Designing a minibinder against a Pasteurellaceae tRNA/rRNA methyltransferase

The binder covers a patch of this Pasteurellaceae tRNA/rRNA methyltransferase where exposed strands are bordered by loops and helices. Its own two strands pair with the target's through backbone hydrogen bonds, while its loops and a helix pack around them. All structures and binding effects described here come from computation, and none is an experimental finding.

Target sequence: MYHVVDNDELSLVSGTEHHGGICMLVKRQRPFTLQGYLDIPREEDCLVLLDSVNNAQNIGGVLRTCAFYGVKNVVTNNADKLYSAAAMRVAEGGAEYIRLLECLEIESALQQLRQRGYQVVHIAQGKEGIALNSLQLNKKVAFLFSEADTLDLYEKQDVNVRLSLSNPLKNGLNIAVNSGILLAKWYFSK

Starting binder, 63 residues: LKEGYEIRYVFSLEDFNFDKYEIDEVYLDPSTSEGRELLERVRELERKGIPVNFTREQILGKR

Predicted complex (target, then binder):
């Protein structure tokens, strides 16, 4: 069944102004968990984890980038925030190609990934870490993107990638742009 | 909002995976380009006497 509505009616039905002119009432799908995903062993894999990413522009940008490079699985402890209408609008349909893998806490998710042989990759703050052109990615890799520093999540076996350059721009690049850089590295290193 | 249902937003007819979902209700605003395109397609199916089930084939054709 379908209903022809105006913008005000659609905003009311959907509960948001970020609806794009069409919304659908669909049967709720069963959530996927990281634990269930990891119960199936893999020789090659690429996961993205989002830590402390609350801005819809950053969320949508990263999800769109994942869809572009064929990274299908994104780990989160807050699926409802990632599937917000605002984030979905920024993703430009890319979220349709992404599966969210739920976890309770990012720290424990990283431990599960390390135990299963995933190379955990952080973005270094400042001048430390491995230069991008020297980075060698393992067959199983998990990229951690955060709006905050990830020092408290870092373990010695992890990789810390330096994306900063010798220039005056002190704040670096947007997290979604950084995801494009690292996922391109992964895609073209396969 | 029906129990056991959720809302999905269609920002691009070409990228939305209609076949992924069990679709109950569709709300469209024909003042938008995607809403207008969806309405035109739905009404074409209705004129042909085809039940509208919102499958990818129905909405996009064989693209």
């Amino acid at each position: 069944m379908y209903h022809v509505v105006d913008n005000d009616e659609l905003s009311l039905v959907s509960g948001t102004e970020h609806h794009g002119g069409i919304c659908m009432l669909v049967k709720r799908q069963r959530p996927f968990t990281l634990q269930g995903y990891l119960d199936i062993p893999r020789e090659e894999d690429c996961l993205v984890l989002l830590d402390s990413v609350n801005n819809a522009q950053n969320i949508g940008g990263v999800l769109r980038t994942c869809a572009f490079y064929g990274v299908k699985n994104v780990v989160t402890n807050n699926a409802d925030k990632l599937y917000s209408a605002a984030a979905m609008r920024v993703a430009e349909g890319g979220a349709e190609y992404i599966r969210l893998l739920e976890c309770l806490e990012i720290e424990s998710a990283l431990q599960q990934l390390r135990q299963r042989g995933y190379q955990v990759v952080h973005i270094a703050q400042g001048k430390e870490g491995i230069a991008l052109n020297s980075l060698q990615l393992n067959k199983k890799v998990a990229f951690l993107f955060s709006e905050a520093d990830t020092l408290d999540l870092y373990e010695k076996q992890d990789v810390n990638v330096r994306l900063s350059l010798s220039n005056p721009l002190k704040n670096g690049l947007n997290i979604a742009v950084n995801s494009g850089i690292l996922l391109a590295k992964w895609y073209f290193s396969k | 909002l029906k129990e056991g249902y959720e809302i999905r937003y269609v920002f691009s007819l070409e990228d939305f995976n209609f076949d992924k979902y069990e679709i109950d209700e569709v709300y469209l605003d024909p003042s938008t380009s995607e809403g207008r395109e969806l309405l035109e397609r739905v009404r074409e199916l209705e004129r042909k006497g085809i039940p509208v089930n919102f499958t990818r084939e129905q909405i996009l054709g064989k693209r």

Each round makes three mutations in the running best, initially the starting binder. Mutations always refer to the binder, and carry forward only when the variant becomes the running best.

1. F11H, F18K and L38A are predicted to be very damaging. The variant has no reliable bound pose. In the starting binder, F11 lies against target H18, H19, G20, M88 and R89, F18 against target M24, and helix residue L38 against target I22. All three become more polar or smaller, so lost hydrophobic packing is a plausible cause.

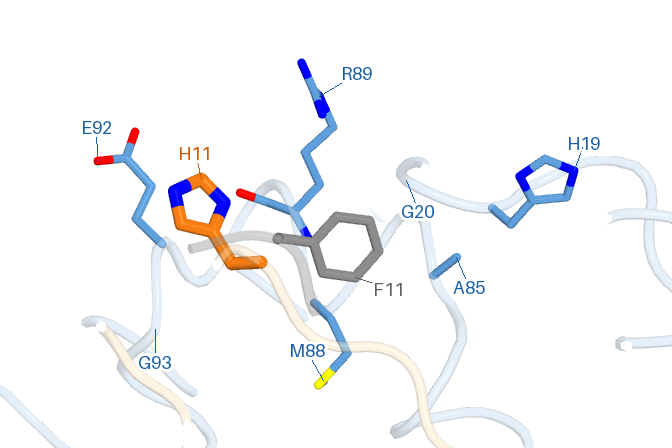
F11H near target H19, G20, M88 and R89, with the old side chain gray, the new one orange and target residues blue. Only one of the repeated predictions is pictured each time, with dashes for its possible hydrogen bonds; the discussion ignores those that don't recur across predictions.

2. F11Y, Y21K and E22N are predicted to be tolerated, leaving the running best unchanged. Binder Y11 keeps the ring's packing and adds a hydrogen bond to the backbone of target H18. Binder K21 forms a salt bridge with target E96 but leaves target Q29, while binder N22 gives up the salt bridge to target K27. These loop gains and losses may cancel.

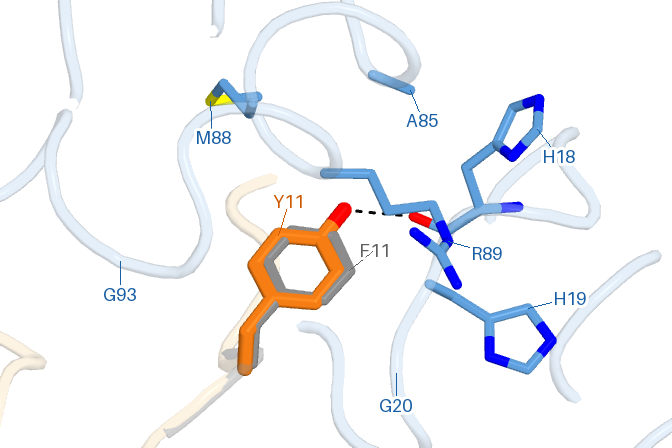
F11Y among target H18, H19, G20, M88 and R89.

3. K2L, R8W and P30R are strongly disfavored by the calculation. Originally, binder K2 touches target L25, binder R8 pairs its backbone with target M24, and binder P30 rests on target V4. A bulky indole in the first strand or a charge replacing the loop proline could disturb this fit, but there is no dependable pose to check.

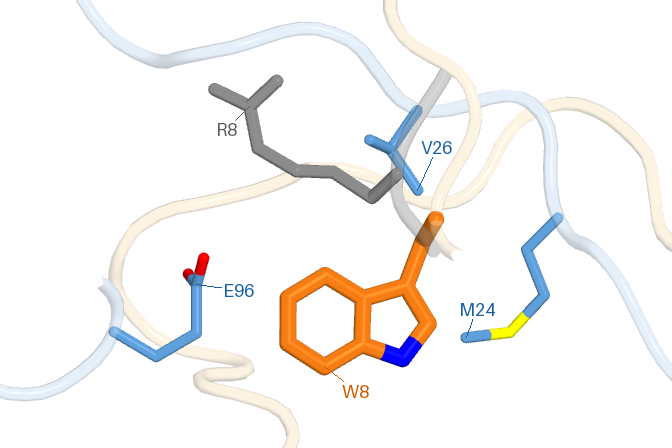
R8W beside target M24, V26 and E96.

4. With R8D, L39F and E46I, binding is predicted to weaken sharply. The variant cannot be placed with confidence. Aspartate reverses the strand residue's charge near acidic target E96. In the binder helix, phenylalanine may crowd target V4, and isoleucine cannot reproduce the glutamate's hydrogen bond to target Y2. Any of these could contribute.

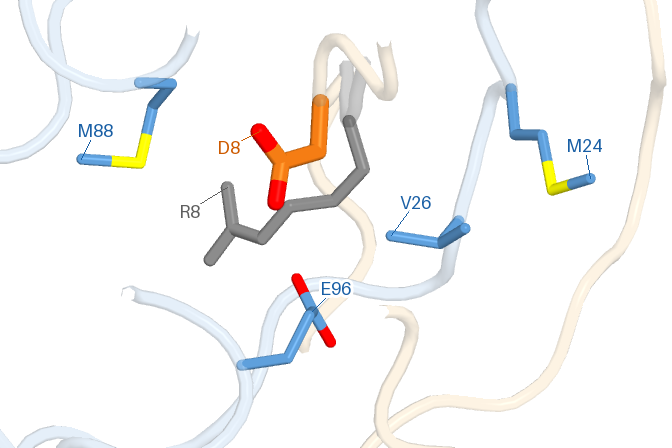
R8D laid onto the earlier design's pose, with target M24, V26, M88 and E96.

5. Y9M, E46Q and F54Y leave predicted binding about the same and are not kept. In the first strand, binder M9 retains target H19 and A85, exchanging T16 and C23 for S14. Binder Q46 still hydrogen bonds to target Y2, suggesting that the charge is dispensable, while binder Y54 only grazes target M1 and Y2.

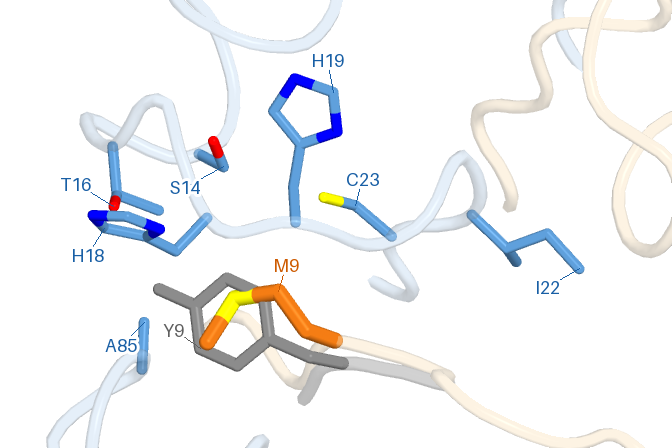
Y9M with target S14, T16, H19, C23 and A85.

6. D24E, E25Q and T32E are predicted to be neutral, so the starting binder remains the running best. Both second-strand positions keep their backbone bonds to target L25 and add packing, and binder Q25 preserves the hydrogen bond to target H3. Binder E32 touches target G21 as threonine does. The extra packing brings no evident benefit.

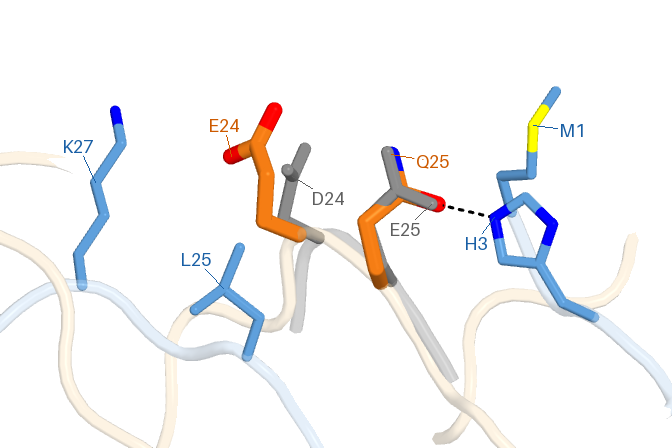
E25Q and D24E alongside target M1, H3, L25 and K27.

7. For I7F, Y9Q and Y21H, the calculation shows no clear preference, and the running best stays. Binder F7 reaches target V13 and L25 but leaves C23, and binder Q9 loses target A85. Binder H21 keeps its packing on target V26 and hydrogen bond to E96. These positions seem to accept some variety.

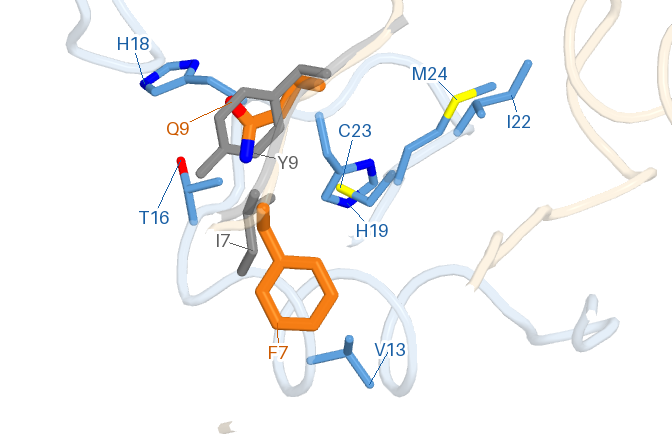
Y9Q and I7F near target V13, T16, H19 and C23.

8. R8A, V26I and Y27F are predicted to diminish binding greatly. No convincing complex emerges. In the running best's second strand, V26 packs against target Y2 and M24, and Y27 against target H3, V5, V13 and C23. An added methyl or missing hydroxyl might matter in such close quarters, though removing the arginine could equally be responsible.

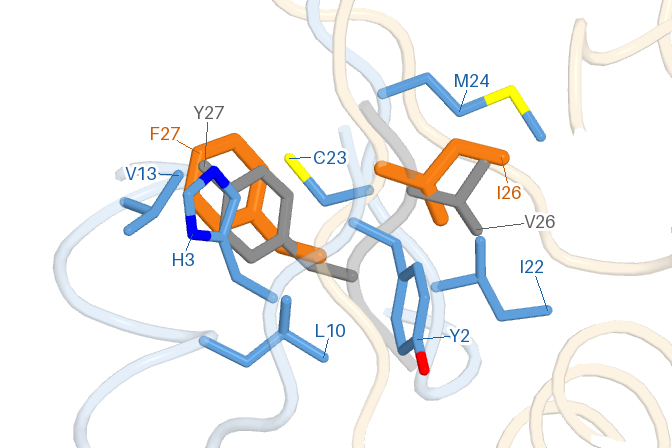
Y27F and V26I with target Y2, H3, V13, C23 and M24.

9. E6D, Y9F and T32Y are predicted to be advantageous, and the variant becomes the running best. Binder D6 preserves the salt bridge to target R28, and binder F9 keeps the tyrosine's partners while adding target S14. Binder Y32 extends beyond target G21 to H19, G20 and N7, hydrogen bonding to the last. A ring lying over this exposed glycine backbone is an attractive explanation, although its effect is not isolated. Binder R8 also gains packing on target V26 and Y83.

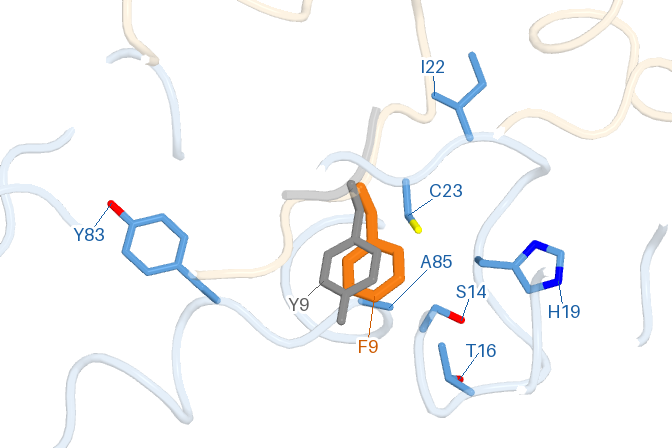
Y9F among target S14, T16, H19, C23 and A85.

10. I7V, L13K and E34H are heavily disfavored by the calculation. Binder V7 still touches target S14, binder K13 has no lasting partner, and binder H34 meets target I22. Elsewhere, binder F11 shifts away from target H19 and G20. That shift, or placing polar groups near hydrophobic target I22, may be costly, but the contacts hardly explain so large a drop.

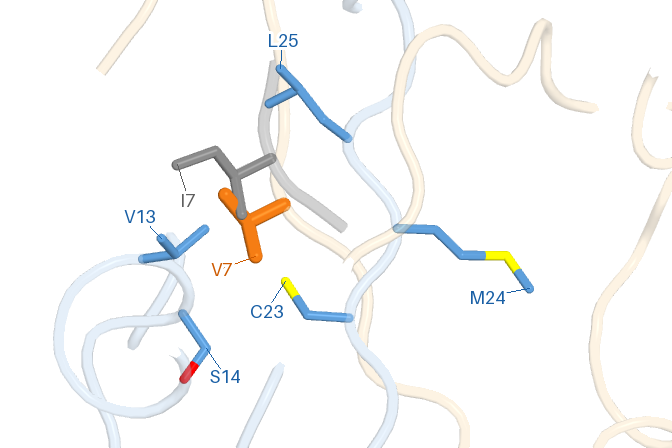
I7V beside target V13, S14, C23 and L25.

11. F9P, F11Y and D24E are predicted to weaken binding. Binder P9 retains only target H19 from the phenylalanine's broad footprint, and proline generally suits strands poorly. Binder Y11 bonds to the backbone of target H18 but loses G20, A85 and M88, while binder E24 stays paired with target L25. Because F11Y and D24E appear in tolerated variants, proline is the likeliest cause.

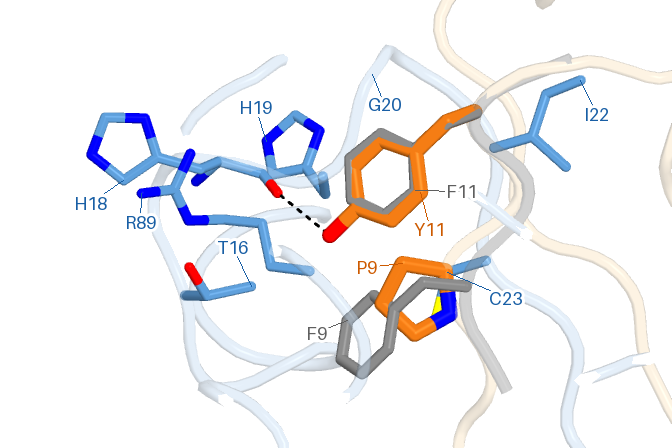
F11Y and F9P near target T16, H18, H19, G20 and R89.

12. With K2H, R8I and F18Y, predicted binding diminishes steeply. Binder H2 still meets target L25. Binder I8 keeps its strand pairing but loses the positive charge and the reach to target Y83, and binder Y18 no longer settles on target M24, perhaps because a hydroxyl suits that nonpolar spot poorly. Either loss could matter.

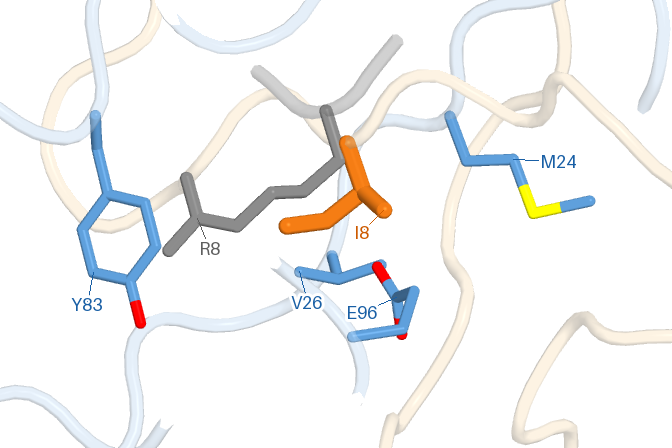
R8I with target M24, V26, Y83 and E96.

13. D15R, F16Y and V42L are predicted to boost binding substantially, and all three are carried forward. Binder D15 sits loosely near acidic target E92 and E96, whereas arginine forms a salt bridge with E92, plausibly turning repulsion into attraction. Binder Y16 keeps target M24 and E96, and helix residue L42 keeps target Y2. Neighboring binder N17 also engages target Y97 and the E96 backbone. The charge reversal is suggestive, but the gain belongs to the set.

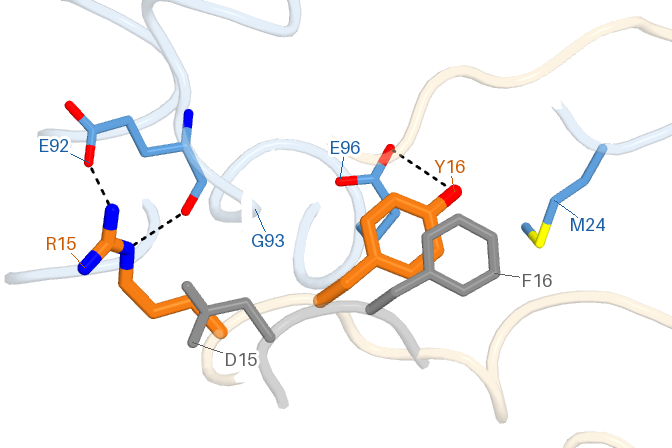
D15R and F16Y beside target M24, E92, G93 and E96.

14. D6V, Y27F and G35M are predicted to be severely damaging. Binder V6 forfeits the salt bridge to target R28, while binder F27 keeps the tyrosine's contacts. Binder M35 adds helix bulk against target G21 and I22. Backbone-mediated bonds from binder Y5 to target R28 and binder V10 to target I22 disappear, suggesting that the first strand loosens.

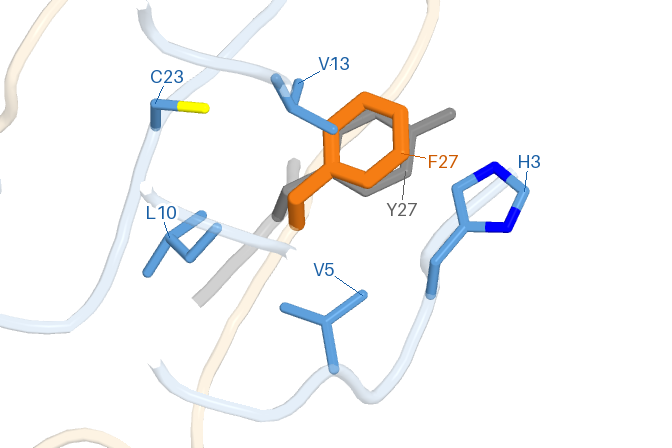
Y27F among target H3, V5, L10, V13 and C23.

15. L1M, E34L and N53T are favored by the calculation and join the running best. Binder L34 packs against target I22, which glutamate only brushes, so a better hydrophobic match is the likeliest reason. Binder M1 merely skims target V13, and binder T53 has no stable target contact. The gain comes despite losing the backbone bond between binder V10 and target I22, so that loss alone probably does not explain round 14.

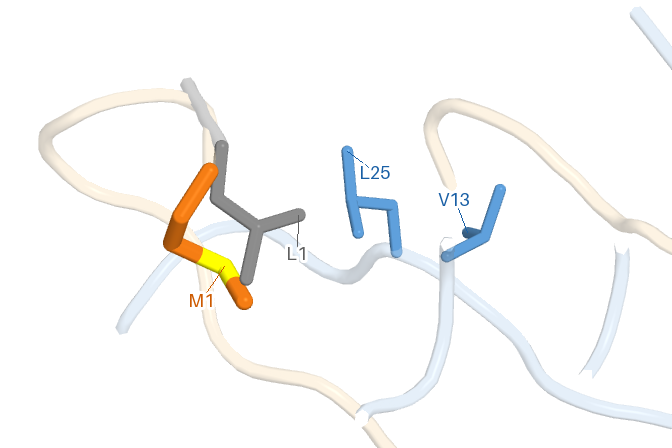
L1M near target V13 and L25.

16. Y5E, E22Q and D29Q are predicted to weaken binding drastically. The variant's placement is uncertain. In the running best, Y5 lies along target L25, V26 and K27, packing that glutamate would probably replace poorly. Binder D29 bonds to the backbones of target N7 and G21, where a longer side chain may not fit. E22Q seems less suspect, since round 2 tolerates an amide there.

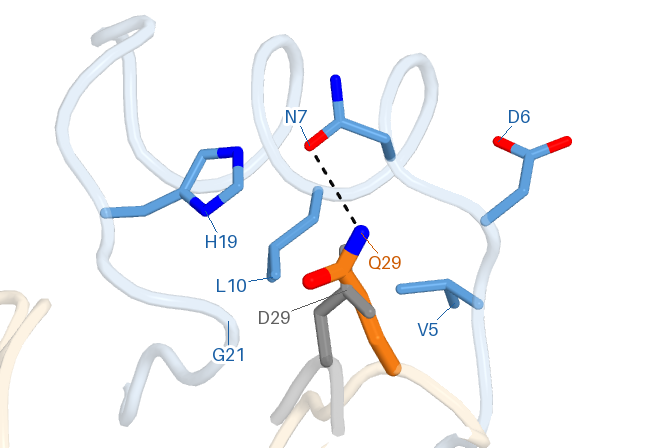
D29Q with target V5, D6, N7 and G21.

17. F18I, D24E and L28N are strongly disfavored by the calculation. It yields no trustworthy pose. Binder L28 normally packs on target V4 while pairing with target H3 and V5, and polar asparagine is a poor substitute in a strand. Isoleucine may also miss the contact of binder F18 with target M24. D24E, tolerated in round 6, is the less likely cause.

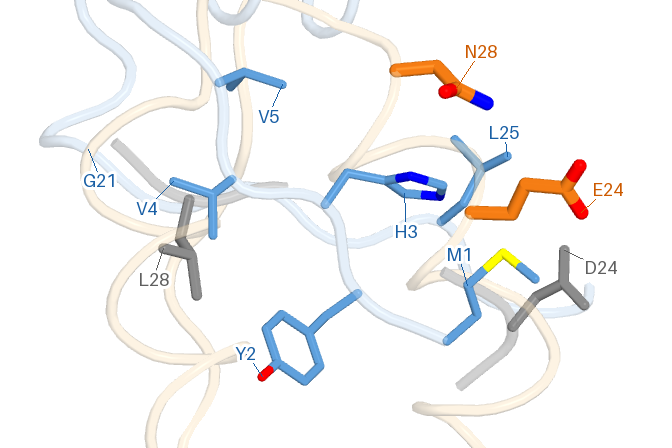
L28N and D24E laid onto the earlier design's pose, with target H3, V4, V5 and L25.

The overall best is the design from round 15, carrying L1M, E6D, Y9F, D15R, F16Y, T32Y, E34L, V42L and N53T. The calculation strongly favors it over the start and models its interface with confidence.

Final sequence: MKEGYDIRFVFSLERYNFDKYEIDEVYLDPSYSLGRELLERLRELERKGIPVTFTREQILGKR

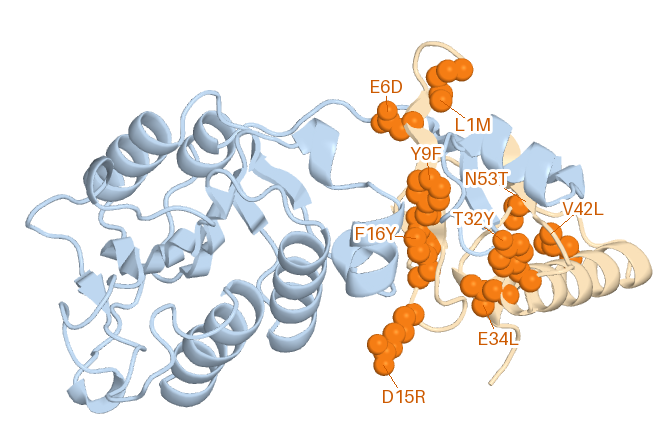
The whole final complex, with the target pale blue, the binder pale orange and side chains that differ from the start as orange spheres.

The predictions favor a binder whose two strands pair with the target's N-terminal strand and its I22 to K27 strand, supported by hydrophobic side chains. Since mutations come in groups, individual preferences remain inferences. On the binder, the favored pattern has rings at Y5, F9, F11 and Y27, aliphatic V26 and L28, and F18 against target M24. Binder Y32 covers the target loop around G20, and the helix presents leucines to target I22, Y2 and V4.

Around this core, the predictions favor complementary charge: an acid at binder position 6 for target R28, and arginine at binder position 15 for target E92. Binder positions 21, 22, 24, 25 and 46 accept some polar alternatives. The changes to avoid are proline in the first strand and polar or much smaller replacements for the hydrophobic anchors. Binder R8, F18 and Y27 are also best left alone, since every variant altering any of them is predicted to bind far more weakly.